Nanobody edits against an archaeal PIN family toxin

Target, a putative toxin component of a toxin-antitoxin system (possibly one domain of it): MKVVLDTNVLISAFLWSGKPAEVMRQVEVGRVKMYLSQDILEEIEVVLEKDKLKTPIAASGQSVRLVMNKIYSMAHVVSPTAKTSRVKEDPDDDKFLDCAVECKADYIVSGDRHLLKLEEYQRIKIITASQFLKLIKG

Starting nanobody: EVQLVESGGGLVQAGGSLRLSCAASGSNISGAGMGWYRQAPGKQRVVVASIFSPLLILYSNSVKGRFTISRDNAKNTVYLQMNSLKPEDTAVYYCWLFNRDPEIYWGQGTQVTVSS

The two are predicted to dock like this:
Amino acid sequence: MKVVLDTNVLISAFLWSGKPAEVMRQVEVGRVKMYLSQDILEEIEVVLEKDKLKTPIAASGQSVRLVMNKIYSMAHVVSPTAKTSRVKEDPDDDKFLDCAVECKADYIVSGDRHLLKLEEYQRIKIITASQFLKLIKG
Amino acid sequence: EVQLVESGGGLVQAGGSLRLSCAASGSNISGAGMGWYRQAPGKQRVVVASIFSPLLILYSNSVKGRFTISRDNAKNTVYLQMNSLKPEDTAVYYCWLFNRDPEIYWGQGTQVTVSS
């Protein structure tokens, strides 16, 4: 089973207990394969470097670099050759579609309303972390 | 108001064990990073252990293999199990919590004294 996580779901998986962390546990044990692109990795790093996240990461004795290394070790990195212009309201969300098309993902796991409104793109289903967990537990 | 109440400190002989507890109120720890700092006499406060999610747990090199941080979200409490204690572990231990608010919250500290 192949998935692409949006940036906020992935970051929440590392920083907080909850449904995103449960999804990431399935990736860690090898039941789910997580795919990322360089564009997504760059966005994750930009978000983690913001003061509201960087400060508590540093206070905990971690660093953004250590978190990024962990993410990279858990992910399959792809280089999309096609570009999508489907999410007009937020073109930055197109990178998740591009990655998902390239790796032929089964799901995109997201909390982003613009992505979720699509429901499906080229047979790739776009669902929440809660919906994904219900699906794999059944 | 977020409050952190620490307990479990005391005097213990080298090689012994203690379990520190930090009960939080006013904030749900499941959406927060938590951890322990310590301050030895005449030294700066330094990190001992931190936990965000099960995927992101850190220990200082001086306590790896001897200390274990854990959380019980149902009790809104974080723990520090301290085994194989050494005199250099003597310090005041502070619990901290960071949620998505702009503030870091600290406990009052609990004294741990390890005699040789």

The site was mostly helical, with loops at target W16–S17 and G61–Q62. The starting binder laid CDR2 across target F14, L15 and S60, while CDR3 reached W16 and P56. Numbering runs sequentially along each chain, without an antibody scheme. All structures and binding outcomes were computed, and none was tested by experiment.

F52Y+L58N, both in CDR2, was predicted to bind worse than the start. Binder F52 had rested on target L15 and S60, and L58 on G61 and Q62. Both edits added polarity, but the design could not be placed reliably and neither could be blamed alone.

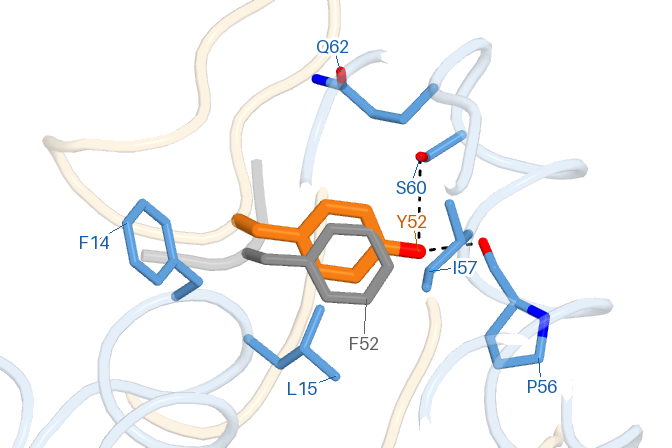
F52Y near target L15, P56 and S60, with the old side chain gray, the new one orange and target residues blue. In every panel, a dashed line is a polar contact in that particular model; the text counts only contacts that most of the models share.

L58F alone was predicted to improve binding and became the best design so far. The phenylalanine met the same target residues as the leucine, G61 and Q62. A flat ring may have covered the exposed backbone around the glycine more fully.

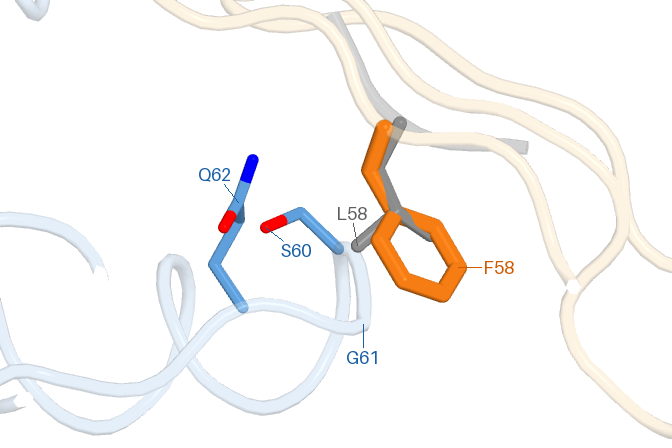
L58F beside target S60, G61 and Q62.

S53Y+R100K was predicted to bind far worse and was dropped. Binder S53 had hydrogen-bonded to the backbone of target A13 and F14, while R100 in CDR3 lay against target W16. No dependable pose emerged. Tyrosine may have been too bulky for the serine's place, though its effect was not isolated.

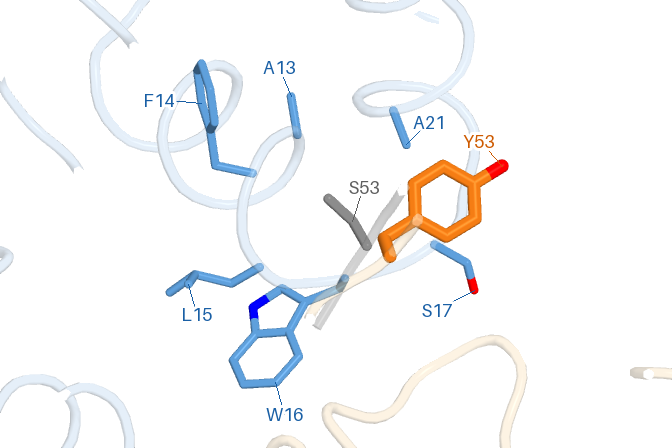
S53Y near target A13, F14 and L15.

L55Y in CDR2 left predicted binding about the same and was not kept. The tyrosine retained target F14, M24 and E28, reached M74 and hydrogen-bonded to the R25 backbone. Losses elsewhere may have offset this: binder F52 left target P56, and binder S53 lost its bond to A13.

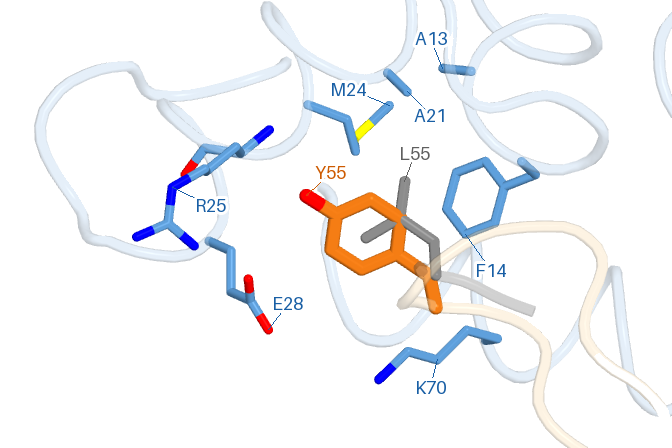
L55Y among target F14, M24, R25 and E28.

F58Y made little difference to predicted binding, so F58 stayed. The tyrosine still lay on target G61, although it no longer touched Q62 and binder F52 lost target P56. The added hydroxyl seemed to offer nothing over the plain ring.

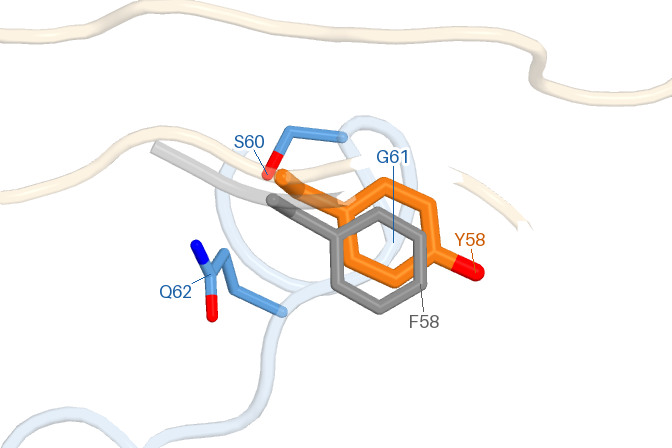
F58Y next to target G61 and Q62.

F52L was predicted to bind far better and was carried forward. The phenylalanine had touched target L15, P56, I57 and S60. Leucine kept only L15 and S60, but its backbone hydrogen-bonded to that of target S17, while binder S30 lost such a bond. Binder F98 gained a backbone hydrogen bond to target W16, and binder V47 and L55 reached S60 and M74, respectively. The smaller hydrophobic side chain may have let its neighbours settle closer.

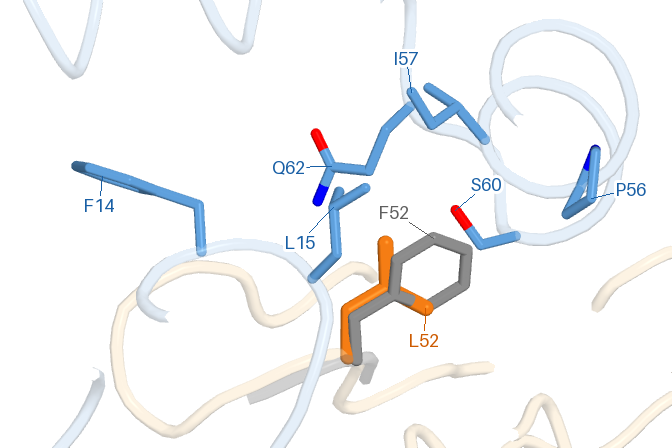
F52L among target L15, P56, I57 and S60.

L52I+F58S was predicted to impair binding severely and was discarded. Binder L52 had contacted target L15, S17 and S60, and F58 had covered G61. With no trustworthy pose, it was unclear whether isoleucine's branching near the backbone, the missing ring or both were responsible.

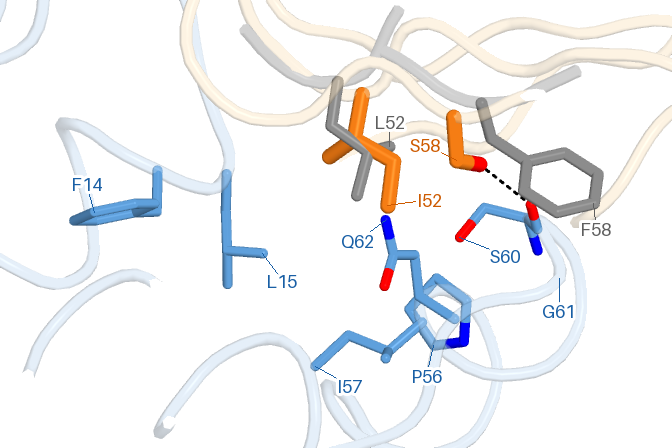
L52I+F58S with target L15, S60 and G61.

S50L+P102N was predicted to bind far worse than the best design so far. In CDR2, leucine touched target S60 and Q62 but could not make the serine's hydrogen bond to the S60 backbone. In CDR3, proline had leaned on target K52, whereas asparagine only grazed K54. The binder shifted, and its framework Y37 switched its hydrogen bond from target A59 to S60. Crowding at position 50 was plausible, but either edit could have contributed.

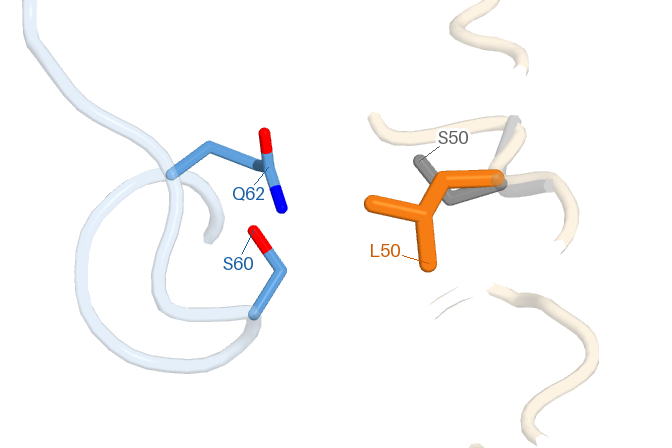
S50L near target S60 and Q62, with the old binder laid onto the new pose.

S53D+L56P brought a large drop in predicted binding and was set aside. Binder S53 had bonded to the backbone of target A13 and F14, and L56 had nestled against F14, Q62 and V67. The new pose was uncertain. Aspartate pairs poorly with backbone carbonyls, and proline could have distorted CDR2.

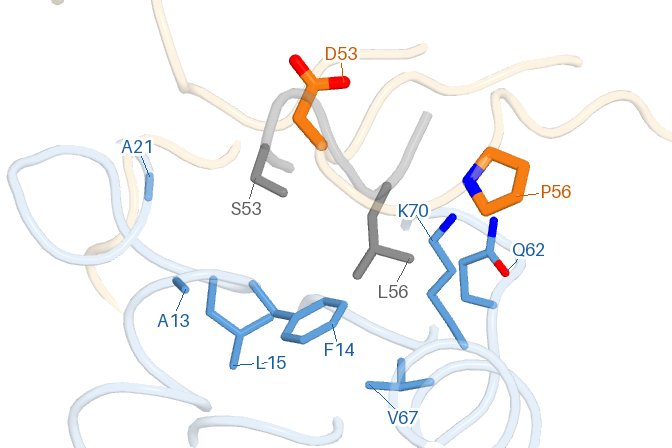
S53D+L56P near target A13, F14, Q62 and V67.

L52S was predicted to bind far worse, so leucine stayed. Serine still touched target L15 but lost S60, and its backbone bond moved from target S17 to W16. Binder V47 and L55 also lost target S60 and M74, respectively. Taken with F52L, this suggested that the position needed moderate hydrophobic bulk.

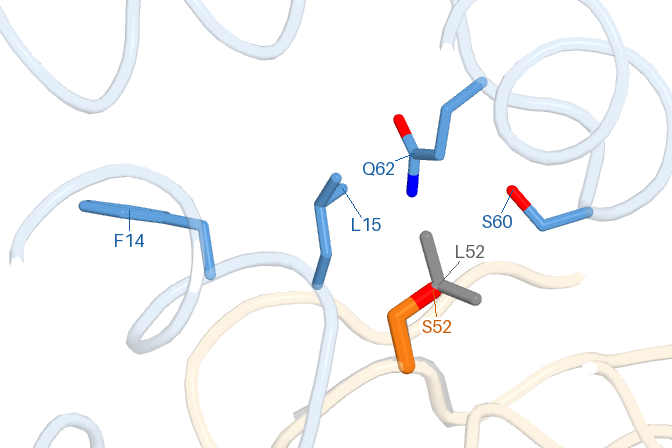
L52S beside target L15 and S60.

G33S in CDR1 was predicted to impair binding and was not kept. Glycine had only brushed target L15 and W16, whereas serine hydrogen-bonded to the L15 backbone. However, binder F98 and N99 both lost their backbone bonds to target W16, which may have cost more than the new bond supplied.

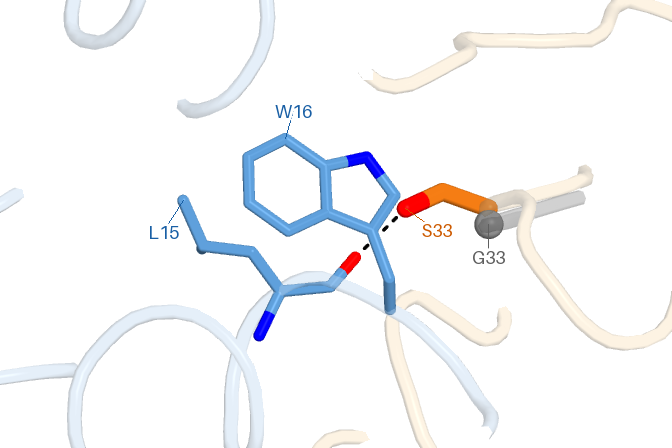
G33S next to target L15 and W16.

L55F was predicted to bind better and joined L58F and F52L in the best design so far. The ring kept target F14, M24, E28 and M74 and added A21, R25 and K70, although binder S53 lost its bond to A13. It probably filled this space between helices more completely. Tyrosine had brought no gain here, perhaps because of its hydroxyl or because it was tried before F52L.

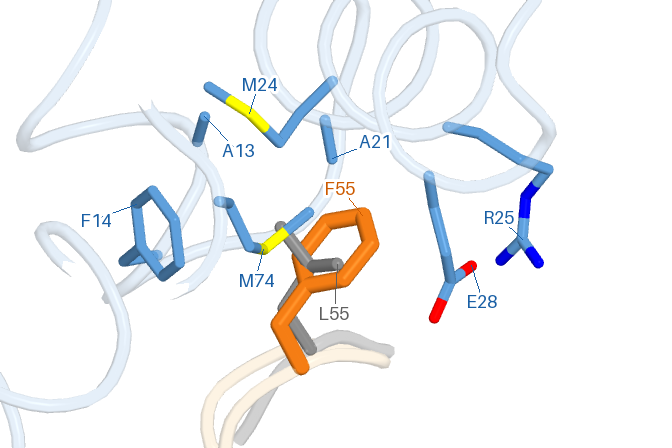
L55F among target F14, A21, M24, R25 and M74.

S30Q+R100L was predicted to improve binding, and both edits were kept. Binder S30 in CDR1 had hydrogen-bonded to target S17 and G18, whereas glutamine made no lasting contact, and binder R71 also let go of S17. Leucine at 100 stayed on target W16, while binder W96 gained P56 and F98 gained L15. Better hydrophobic packing by CDR3 may have outweighed the lost bonds, but neither edit was tried alone.

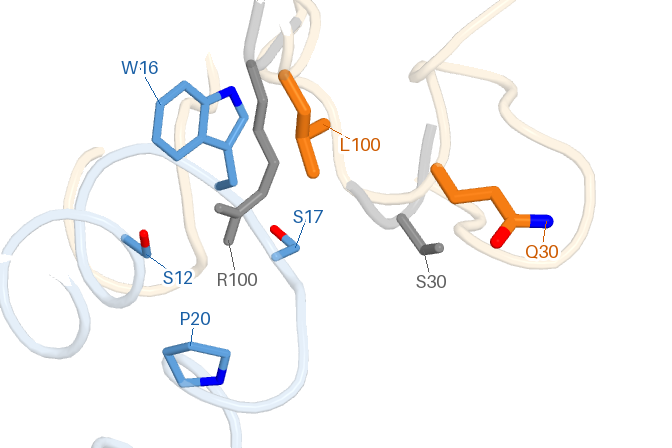
S30Q+R100L near target W16 and S17.

G33D+F98K was predicted to weaken binding greatly and was dropped. Binder G33 had sat near target L15 and W16, and F98 had packed against both and P56. The design had no reliable placement, but a charge at either position would probably suit this nonpolar patch poorly.

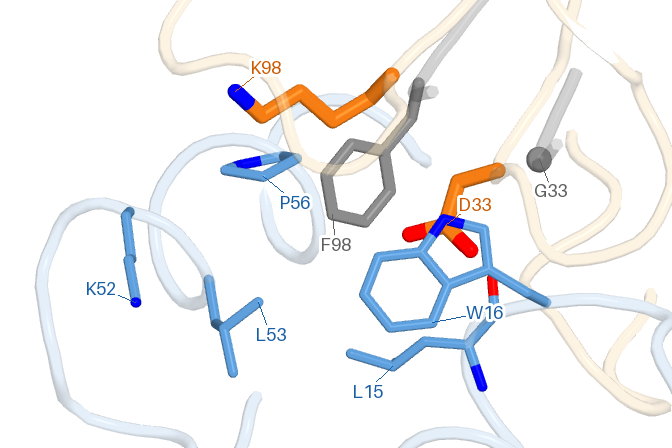
G33D+F98K near target L15, W16 and P56, with the variant laid onto the earlier design's pose.

G31S+A32L in CDR1 was predicted to bind far worse and was not kept. Serine replaced the glycine's backbone bond to target S17 with a side-chain bond, and leucine, like alanine, scarcely reached target W16. Binder L56 lost target Q62, and W96 lost P56 and A59. The local contacts did little to explain so large a drop.

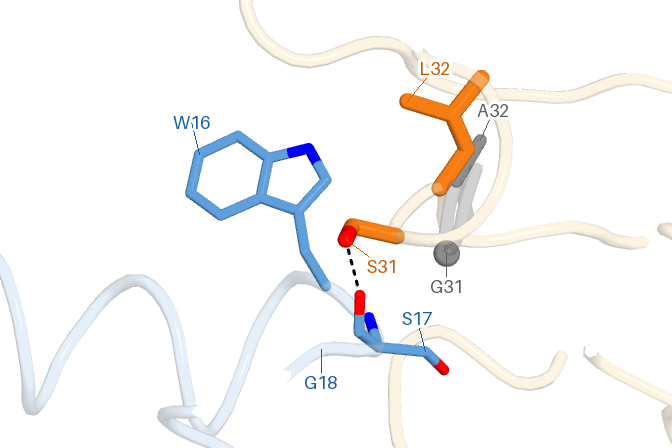
G31S+A32L beside target W16, S17 and G18.

P102F was predicted to impair binding sharply, so proline stayed. The ring kept target K52 and added W16 and L53, and binder Q30 and R71 bonded to S17. Yet binder W96 lost target P56 and A59, and F98 lost L15. Proline may have held CDR3 in a shape that let those neighbours pack.

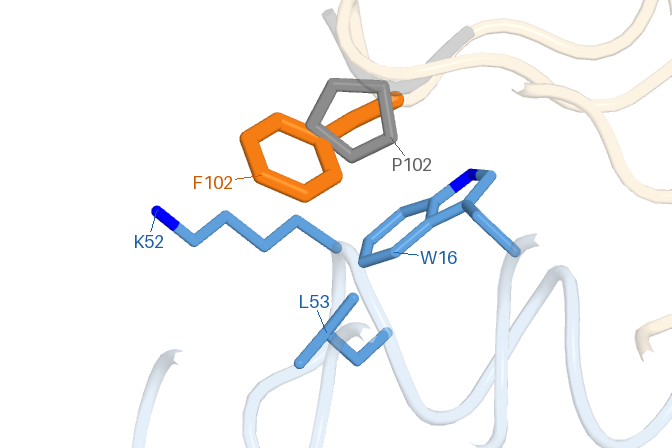
P102F among target W16, K52 and L53.

The best design overall carried S30Q+F52L+L55F+L58F+R100L. It was predicted to bind far better than the start, with a confidently modelled interface.

Final nanobody: EVQLVESGGGLVQAGGSLRLSCAASGSNIQGAGMGWYRQAPGKQRVVVASILSPFLIFYSNSVKGRFTISRDNAKNTVYLQMNSLKPEDTAVYYCWLFNLDPEIYWGQGTQVTVSS

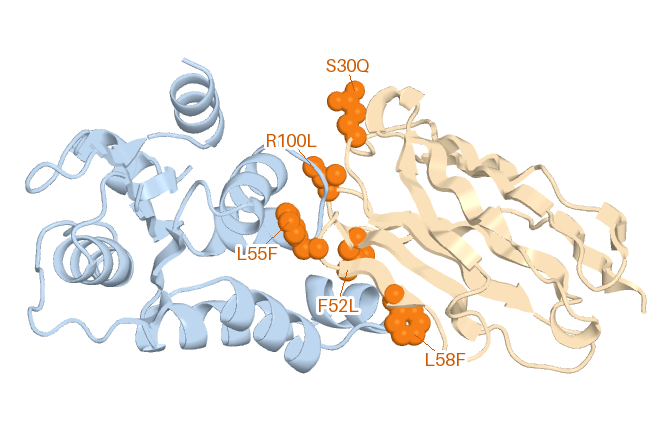
The final complex, with the target pale blue, the binder pale orange and side chains that differ from the start as orange spheres.

The predictions favored a binder built around hydrophobic packing by CDR2: leucine at 52 against target L15 and S60, phenylalanine at 55 among F14, M24 and M74, and an aromatic ring at 58 over G61. In CDR3, binder W96, F98 and L100 together covered target L15, W16 and P56, and proline was preferred to phenylalanine at 102. Binder G31, Y37, S50 and S53 supplied hydrogen bonds to the target backbone.

The predictions disfavored serine at binder 33 or 52. Less certainly, since these edits came in pairs, they also disfavored added bulk at 31, 32, 50 or 53, charge at 33, 53 or 98, proline at 56 and small polar residues at 58. New contacts tended not to pay when they came at the expense of those made by binder W96 and F98.